Substitutions in a minibinder against a Paracoccus DUF2218 protein

The target was the DUF2218 domain-containing protein from Paracoccus.

Target sequence: MQSSADFPTTRGAQLMQTLAKHFGHKIPVEIADDRAVISFDFGDALAETTEAGLRLQVTGKDAEAVRKLADVVESHLLRFAHREEPKPLEWTRPA

Starting binder: LYIKYILALLYYLYYIVVYLYKRSGRRNRRRDYIRYRYFIAIRDVARGLLRSAKRLGLTEEEEDSLLVVYVSAEDEIALLRLRYRFM

Modelled complex:
């Protein structure tokens, strides 16, 4: 079951790296050129740079896991992007 | 006021506090209470520096690094409160 959101920013690669480094001292993180995969106990989060900014995708076993993943990733992203005065993300309906 | 050295000391303290936890690998309530108190202090210092970032003339990179320390300290505080019910 997955949900995704897009975050418009000029700092997509930097924010991806910041998310990956922050979570990486606690849990497994794999970083490639344009993406990071963060492996939580309750599912996975993908952060991928795009031309428009940053794309997030969360994968969990059920809707509650997906909601928790989305909340954790969004809350950290918005705080790291504080200077941009970011708006809350619009997550797709879990499927 | 030599802001670079203050930032370096804050980062150093943060990593020392993380090291105390990782060195053990096992739960230890007393050591974790000490870490909890240090994370609170680190969070409060980082927050104060961030609120004064414009006045202090912090670069974007310095401000971003402070944000990481601040957010990480908040996460550790929340985890330790949940685990041990510290107040």
């Amino acid at each position: 079951m997955q949900s995704s959101a897009d975050f418009p920013t000029t700092r997509g690669a930097q924010l991806m790296q910041t998310l990956a480094k922050h979570f990486g001292h606690k849990i497994p993180v794999e970083i490639a050129d344009d993406r990071a995969v963060i492996s939580f106990d309750f599912g996975d989060a993908l952060a991928e740079t795009t031309e428009a900014g940053l794309r997030l995708q969360v994968t969990g076993k059920d809707a509650e896991a997906v909601r928790k993943l989305a909340d954790v990733v969004e809350s950290h992203l918005l705080r790291f992007a504080h200077r941009e005065e970011p708006k809350p993300l619009e997550w797709t309906r879990p499927a | 006021l030599y802001i670079k050295y203050i930032l370096a000391l804050l980062y150093y303290l943060y990593y020392i506090v993380v090291y105390l936890y990782k060195r053990s690998g096992r739960r230890n309530r007393r050591r974790d209470y000490i870490r909890y108190r240090y994370f609170i202090a680190i969070r409060d210092v980082a927050r104060g520096l961030l609120r004064s970032a414009k006045r202090l003339g912090l670069t974007e990179e310095e401000e971003d690094s402070l944000l990481v320390v601040y957010v990480s300290a908040e996460d550790e505080i929340a985890l330790l409160r949940l685990r041990y019910r510290f107040m």

All structures and binding outcomes here were computed, and none was measured in an experiment.

1. L67→V on the binder's third helix greatly increased predicted affinity relative to the start. Leucine had packed against target F80, while valine reached both F80 and H82, although binder D64 lost its hydrogen bond to target Q14. The shorter, branched side chain probably let the helix sit more snugly on this patch. The variant became the working design.

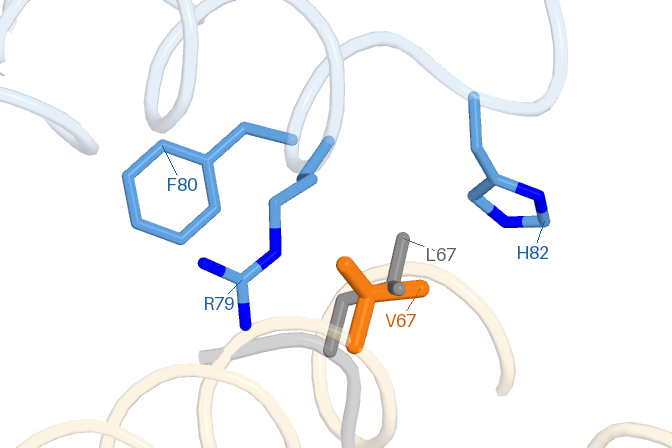
L67→V beside target R79, F80 and H82, with the old side chain gray, the new one orange and target residues blue. Only one of the repeated predictions is pictured each time, with dashes for its possible hydrogen bonds; a bond that most other predictions lack is treated as absent in the text.

2. Owing to V71→A, the modelled complex weakened. One turn along the same helix, valine had rested on target R79 and F80, but alanine touched only F80. A lone methyl group was apparently too small to cover both, and V71 stayed.

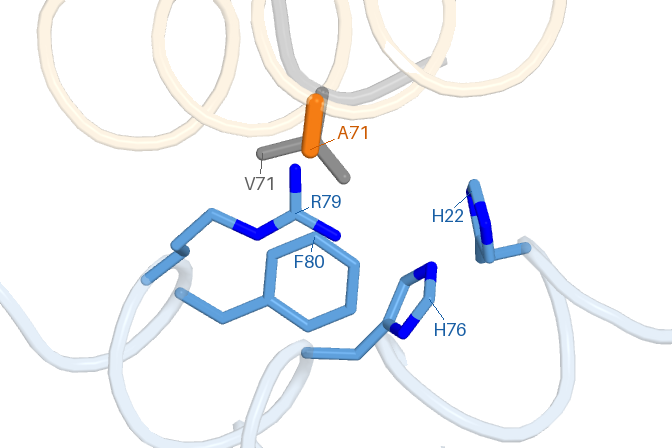
V71→A with target H22, H76, R79 and F80.

3. E60→I sharply reduced predicted affinity for the target. The glutamate, early in the third helix, had lain against target R83 and formed a salt bridge with it. The variant could not be placed reliably on the target, plausibly because isoleucine has no charge to pair with arginine. E60 was retained.

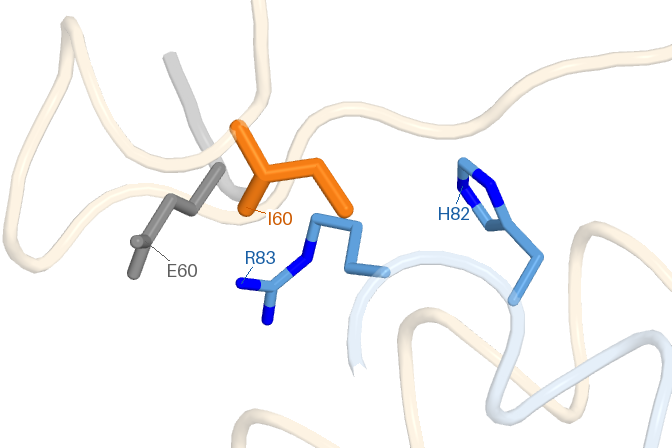
E60→I near target H82 and R83, with the variant laid onto the earlier design's pose.

4. Y19→R, in the first helix, left expected binding about unchanged. Tyrosine had hydrogen-bonded to target H25, whereas arginine found no lasting partner. That bond seemed to contribute little, and the working design kept Y19.

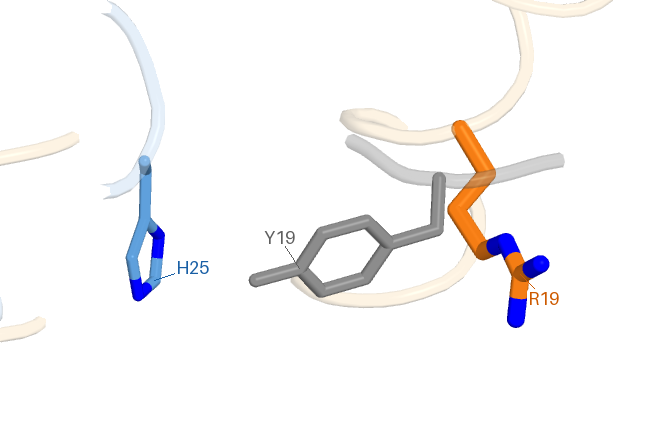
Y19→R next to target H25.

5. All told, the E63→K/D64→S/E74→D variant was predicted to bind far more weakly. On the third helix, E63 had packed against target R83, D64 had formed salt bridges with R11 and R83, and E74 had paired with R79. No trustworthy binding pose emerged afterwards. Reversing, removing and shortening acidic side chains beside these arginines probably spoiled the charge match, though no single substitution could be blamed. The set was dropped.

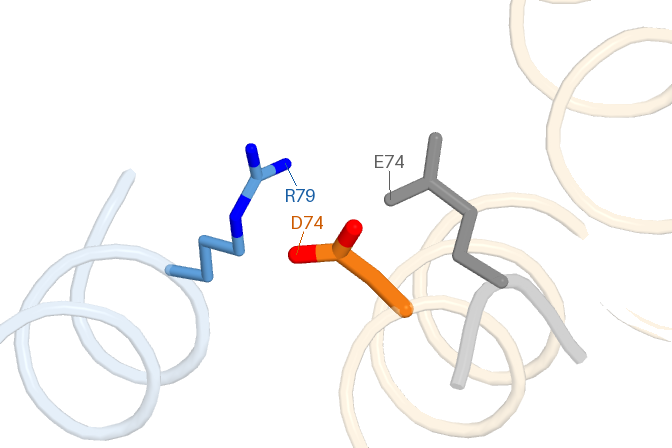
The E74→D substitution with target R79.

6. Relative to the working design, V67→H was expected to bind much worse. Valine's packing against target F80 and H82 gave way to an uncertain binding pose. Histidine is larger and more polar, and since leucine had also been inferior here, the site seemed to suit a compact hydrophobic group. V67 remained.

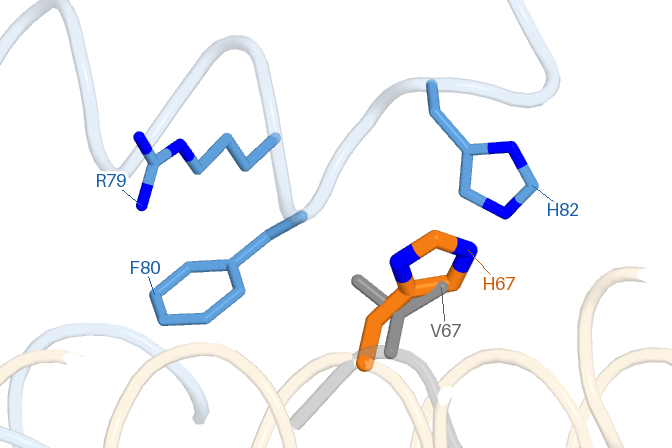
V67→H beside target R79, F80 and H82.

7. With S72→N on the third helix, computed affinity decreased. Asparagine preserved serine's hydrogen bond to target H22, and new packing even appeared between binder D75 and target H22 and between binder L79 and target K26. These contacts did not explain the decline, though the bigger amide may have fitted less comfortably. Serine was kept.

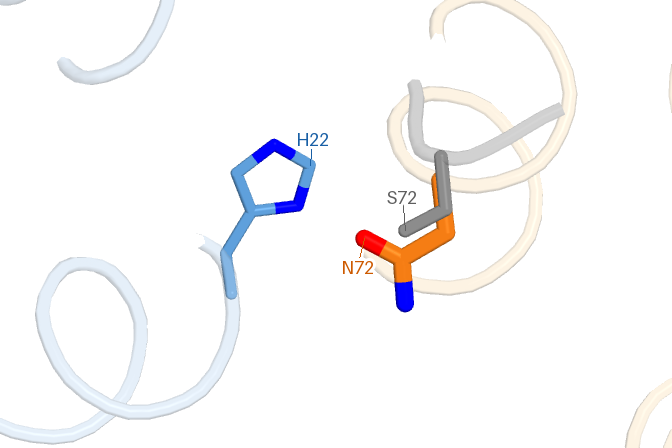
S72→N next to target H22.

8. Following Y70→L, the predicted complex strengthened. This third-helix tyrosine had made no consistent contact with the target, and leucine only grazed R79. So faint a contact was an unlikely source of the gain, and shedding the bulky ring may have mattered more. L70 entered the working design.

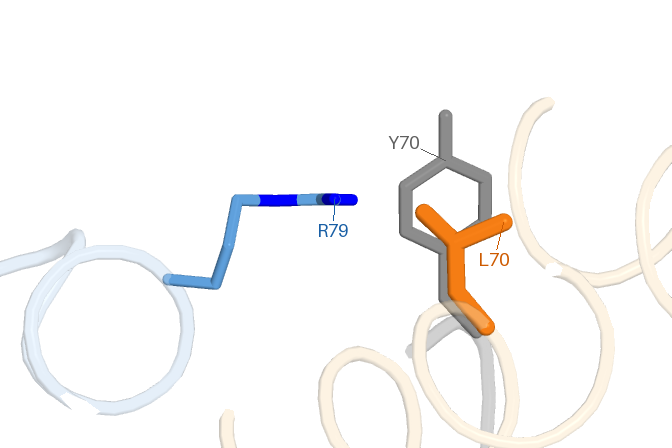
Y70→L near target R79.

9. L70→A left modelled affinity essentially as it was. Alanine brushed target R79 just as leucine had, while binder Y15 picked up packing and a hydrogen bond with target H25. That alanine served equally well supported the idea that losing tyrosine had been the useful part of round 8. The working design kept leucine.

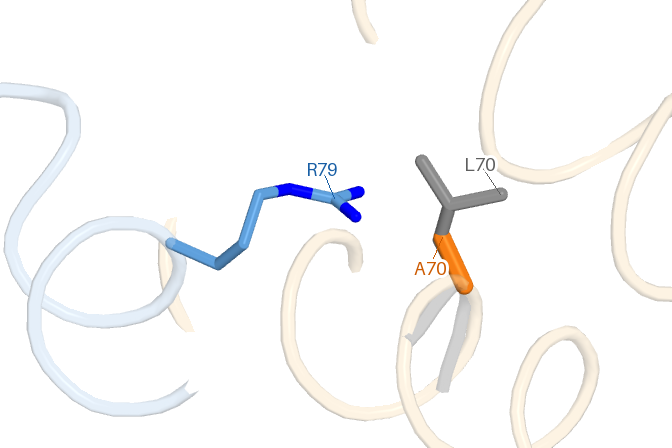
L70→A near target R79.

10. E63→P/E74→G/D75→L severely weakened predicted binding. E63 had only skimmed target H82, but E74 had formed a salt bridge with R79, and D75 had hydrogen-bonded to H22 and H76 while packing on the latter. The variant had no dependable pose. Proline and glycine tend to destabilize helices, and leucine's side chain cannot hydrogen-bond, so any of these could have contributed. None was carried forward.

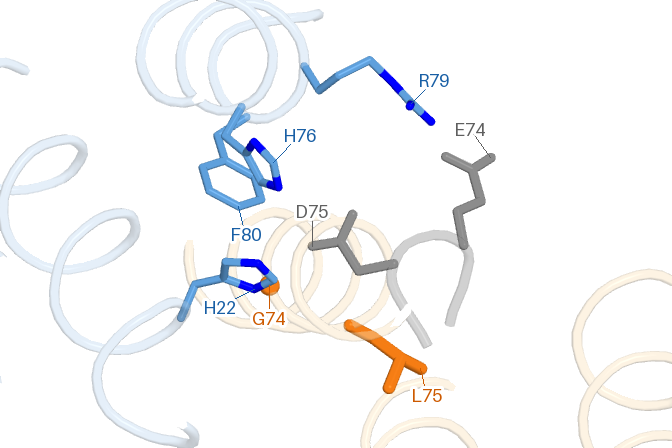
D75→L and E74→G with target H22, H76, R79 and F80, the variant laid onto the earlier design's pose.

11. Overall, the K22→W/E63→S/E76→D variant was computed to bind about the same. In the first helix, K22 had lightly touched target K26, and tryptophan made no persistent contact. In the third, serine skimmed target H82 as E63 had, and aspartate preserved E76's salt bridge to K26. Binder Y15 also gained packing on target H25. With the charge pair intact and only marginal contacts at 22 and 63, little of value seemed to have been disturbed. The working design did not change.

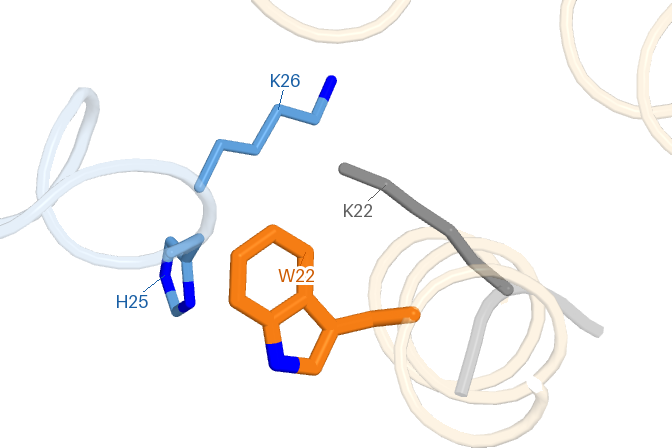
K22→W near target H25 and K26.

12. Compared with the working design, Y11→F/V18→L/Y21→E was predicted to bind better. None of these first-helix positions had been in steady contact with the target, and F11 still was not. The longer L18, however, packed against target H25, and E21 formed a salt bridge with target K26. These additions plausibly outweighed a new, unfavorable approach of binder R35 to the similarly charged K26, but their separate contributions were unknown. All three substitutions were adopted.

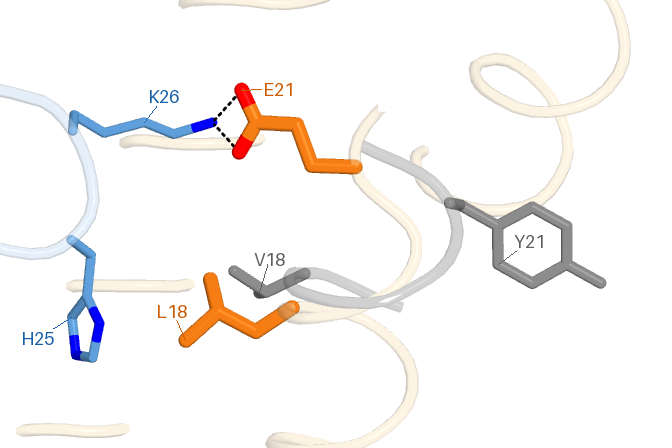
V18→L and Y21→E with target H25 and K26.

13. D75→Q on the third helix lowered predicted affinity steeply. Like aspartate, glutamine hydrogen-bonded to target H22 and H76 and packed on H76, so the contacts alone did not account for the loss. The histidine pair may have favored aspartate's negative charge, its shorter reach, or both. D75 stayed.

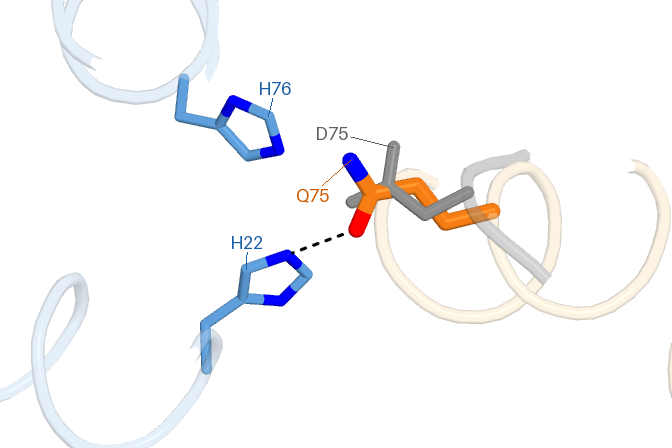
D75→Q with target H22 and H76.

14. After R85→G, the modelled complex held together much as before. This position lay in a loop near the binder's C-terminus, where neither residue engaged the target, which probably explained the indifference. Arginine was left in place.

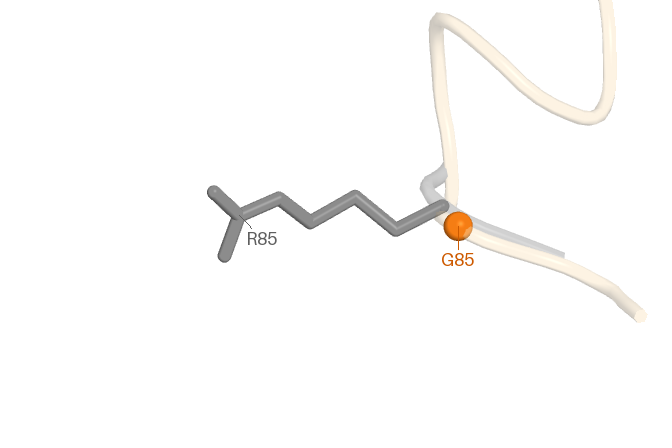
R85→G, with no target residue close enough to be drawn.

15. E74→Y reduced expected affinity for the target. The glutamate's salt bridge with target R79 was replaced by a glancing touch from tyrosine. Aromatic rings can stack against arginine, but here the ring apparently could not make up for the charge pair. E74 was retained.

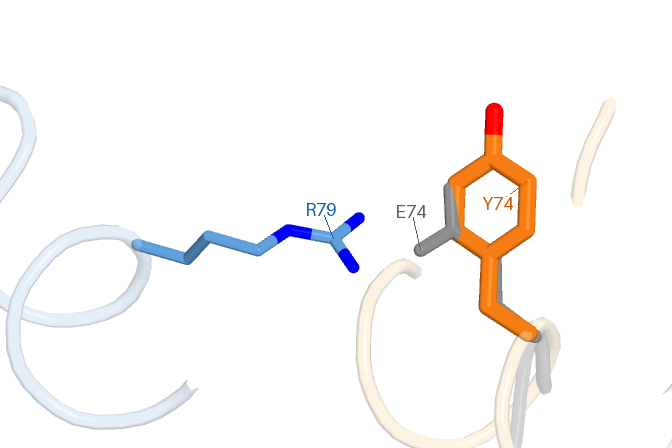
E74→Y next to target R79.

16. V17→L strengthened predicted binding. Neither side chain at this first-helix position made steady contact with the target. Elsewhere, binder Y15 gained packing and a hydrogen bond with target H25, and binder R35 no longer sat close to target K26. The benefit was presumably indirect, perhaps through a small adjustment of the helix. The same Y15 contacts had brought no gain in round 9, so relief of the charge repulsion may have mattered. L17 was adopted.

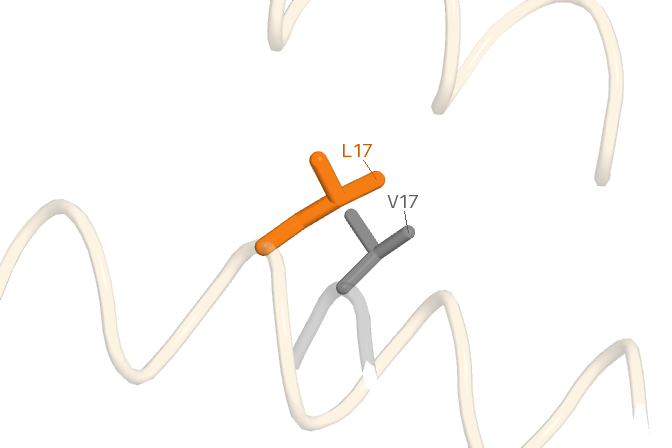
V17→L, with no target residue close enough to be drawn.

The best design overall was the round 16 variant, carrying Y11→F/V17→L/V18→L/Y21→E/L67→V/Y70→L. It had a confidently modelled interface and was predicted to bind far better than the start.

Final binder: LYIKYILALLFYLYYILLYLEKRSGRRNRRRDYIRYRYFIAIRDVARGLLRSAKRLGLTEEEEDSLVVVLVSAEDEIALLRLRYRFM

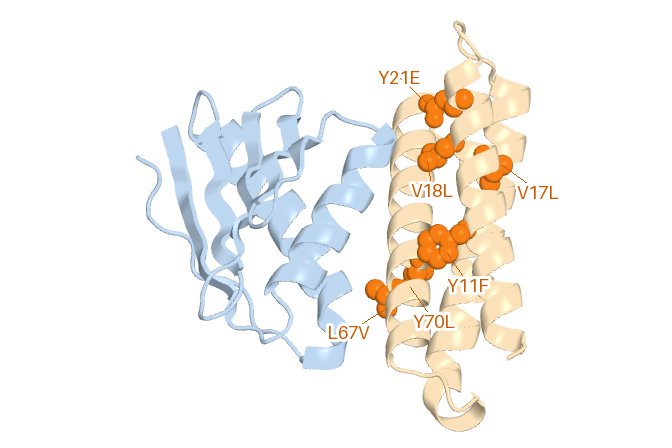
The whole final complex, with the target pale blue, the binder pale orange and side chains that differ from the start as orange spheres.

For this target, the predictions favored a third helix with a compact hydrophobic center surrounded by acidic side chains. At the center, binder V67, V68 and V71 covered target F80, with V67 also reaching H82 and V71 reaching R79. Valine was preferred to leucine or histidine at 67 and to alanine at 71.

Around that patch, binder E60 paired with target R83, D64 with R11 and R83, E74 with R79, and E76 with K26. Single substitutions supported glutamate at 60 and 74, whereas D64 and E76 were changed only in combinations. The target's H22 and H76 were best served by aspartate at binder position 75, with a small serine at 72 also bonding to H22. The first helix added a supporting edge, with Y15 and L18 against target H25, E21 paired with K26, and leucine at 17 apparently helping indirectly.

The predictions argued against neutralizing E60, E74 or D75, enlarging S72 to asparagine, or keeping tyrosine at 70, where leucine and alanine did about equally well. Proline or glycine in the third helix and positive charge near the target's basic residues also looked risky, though neither was tested in isolation.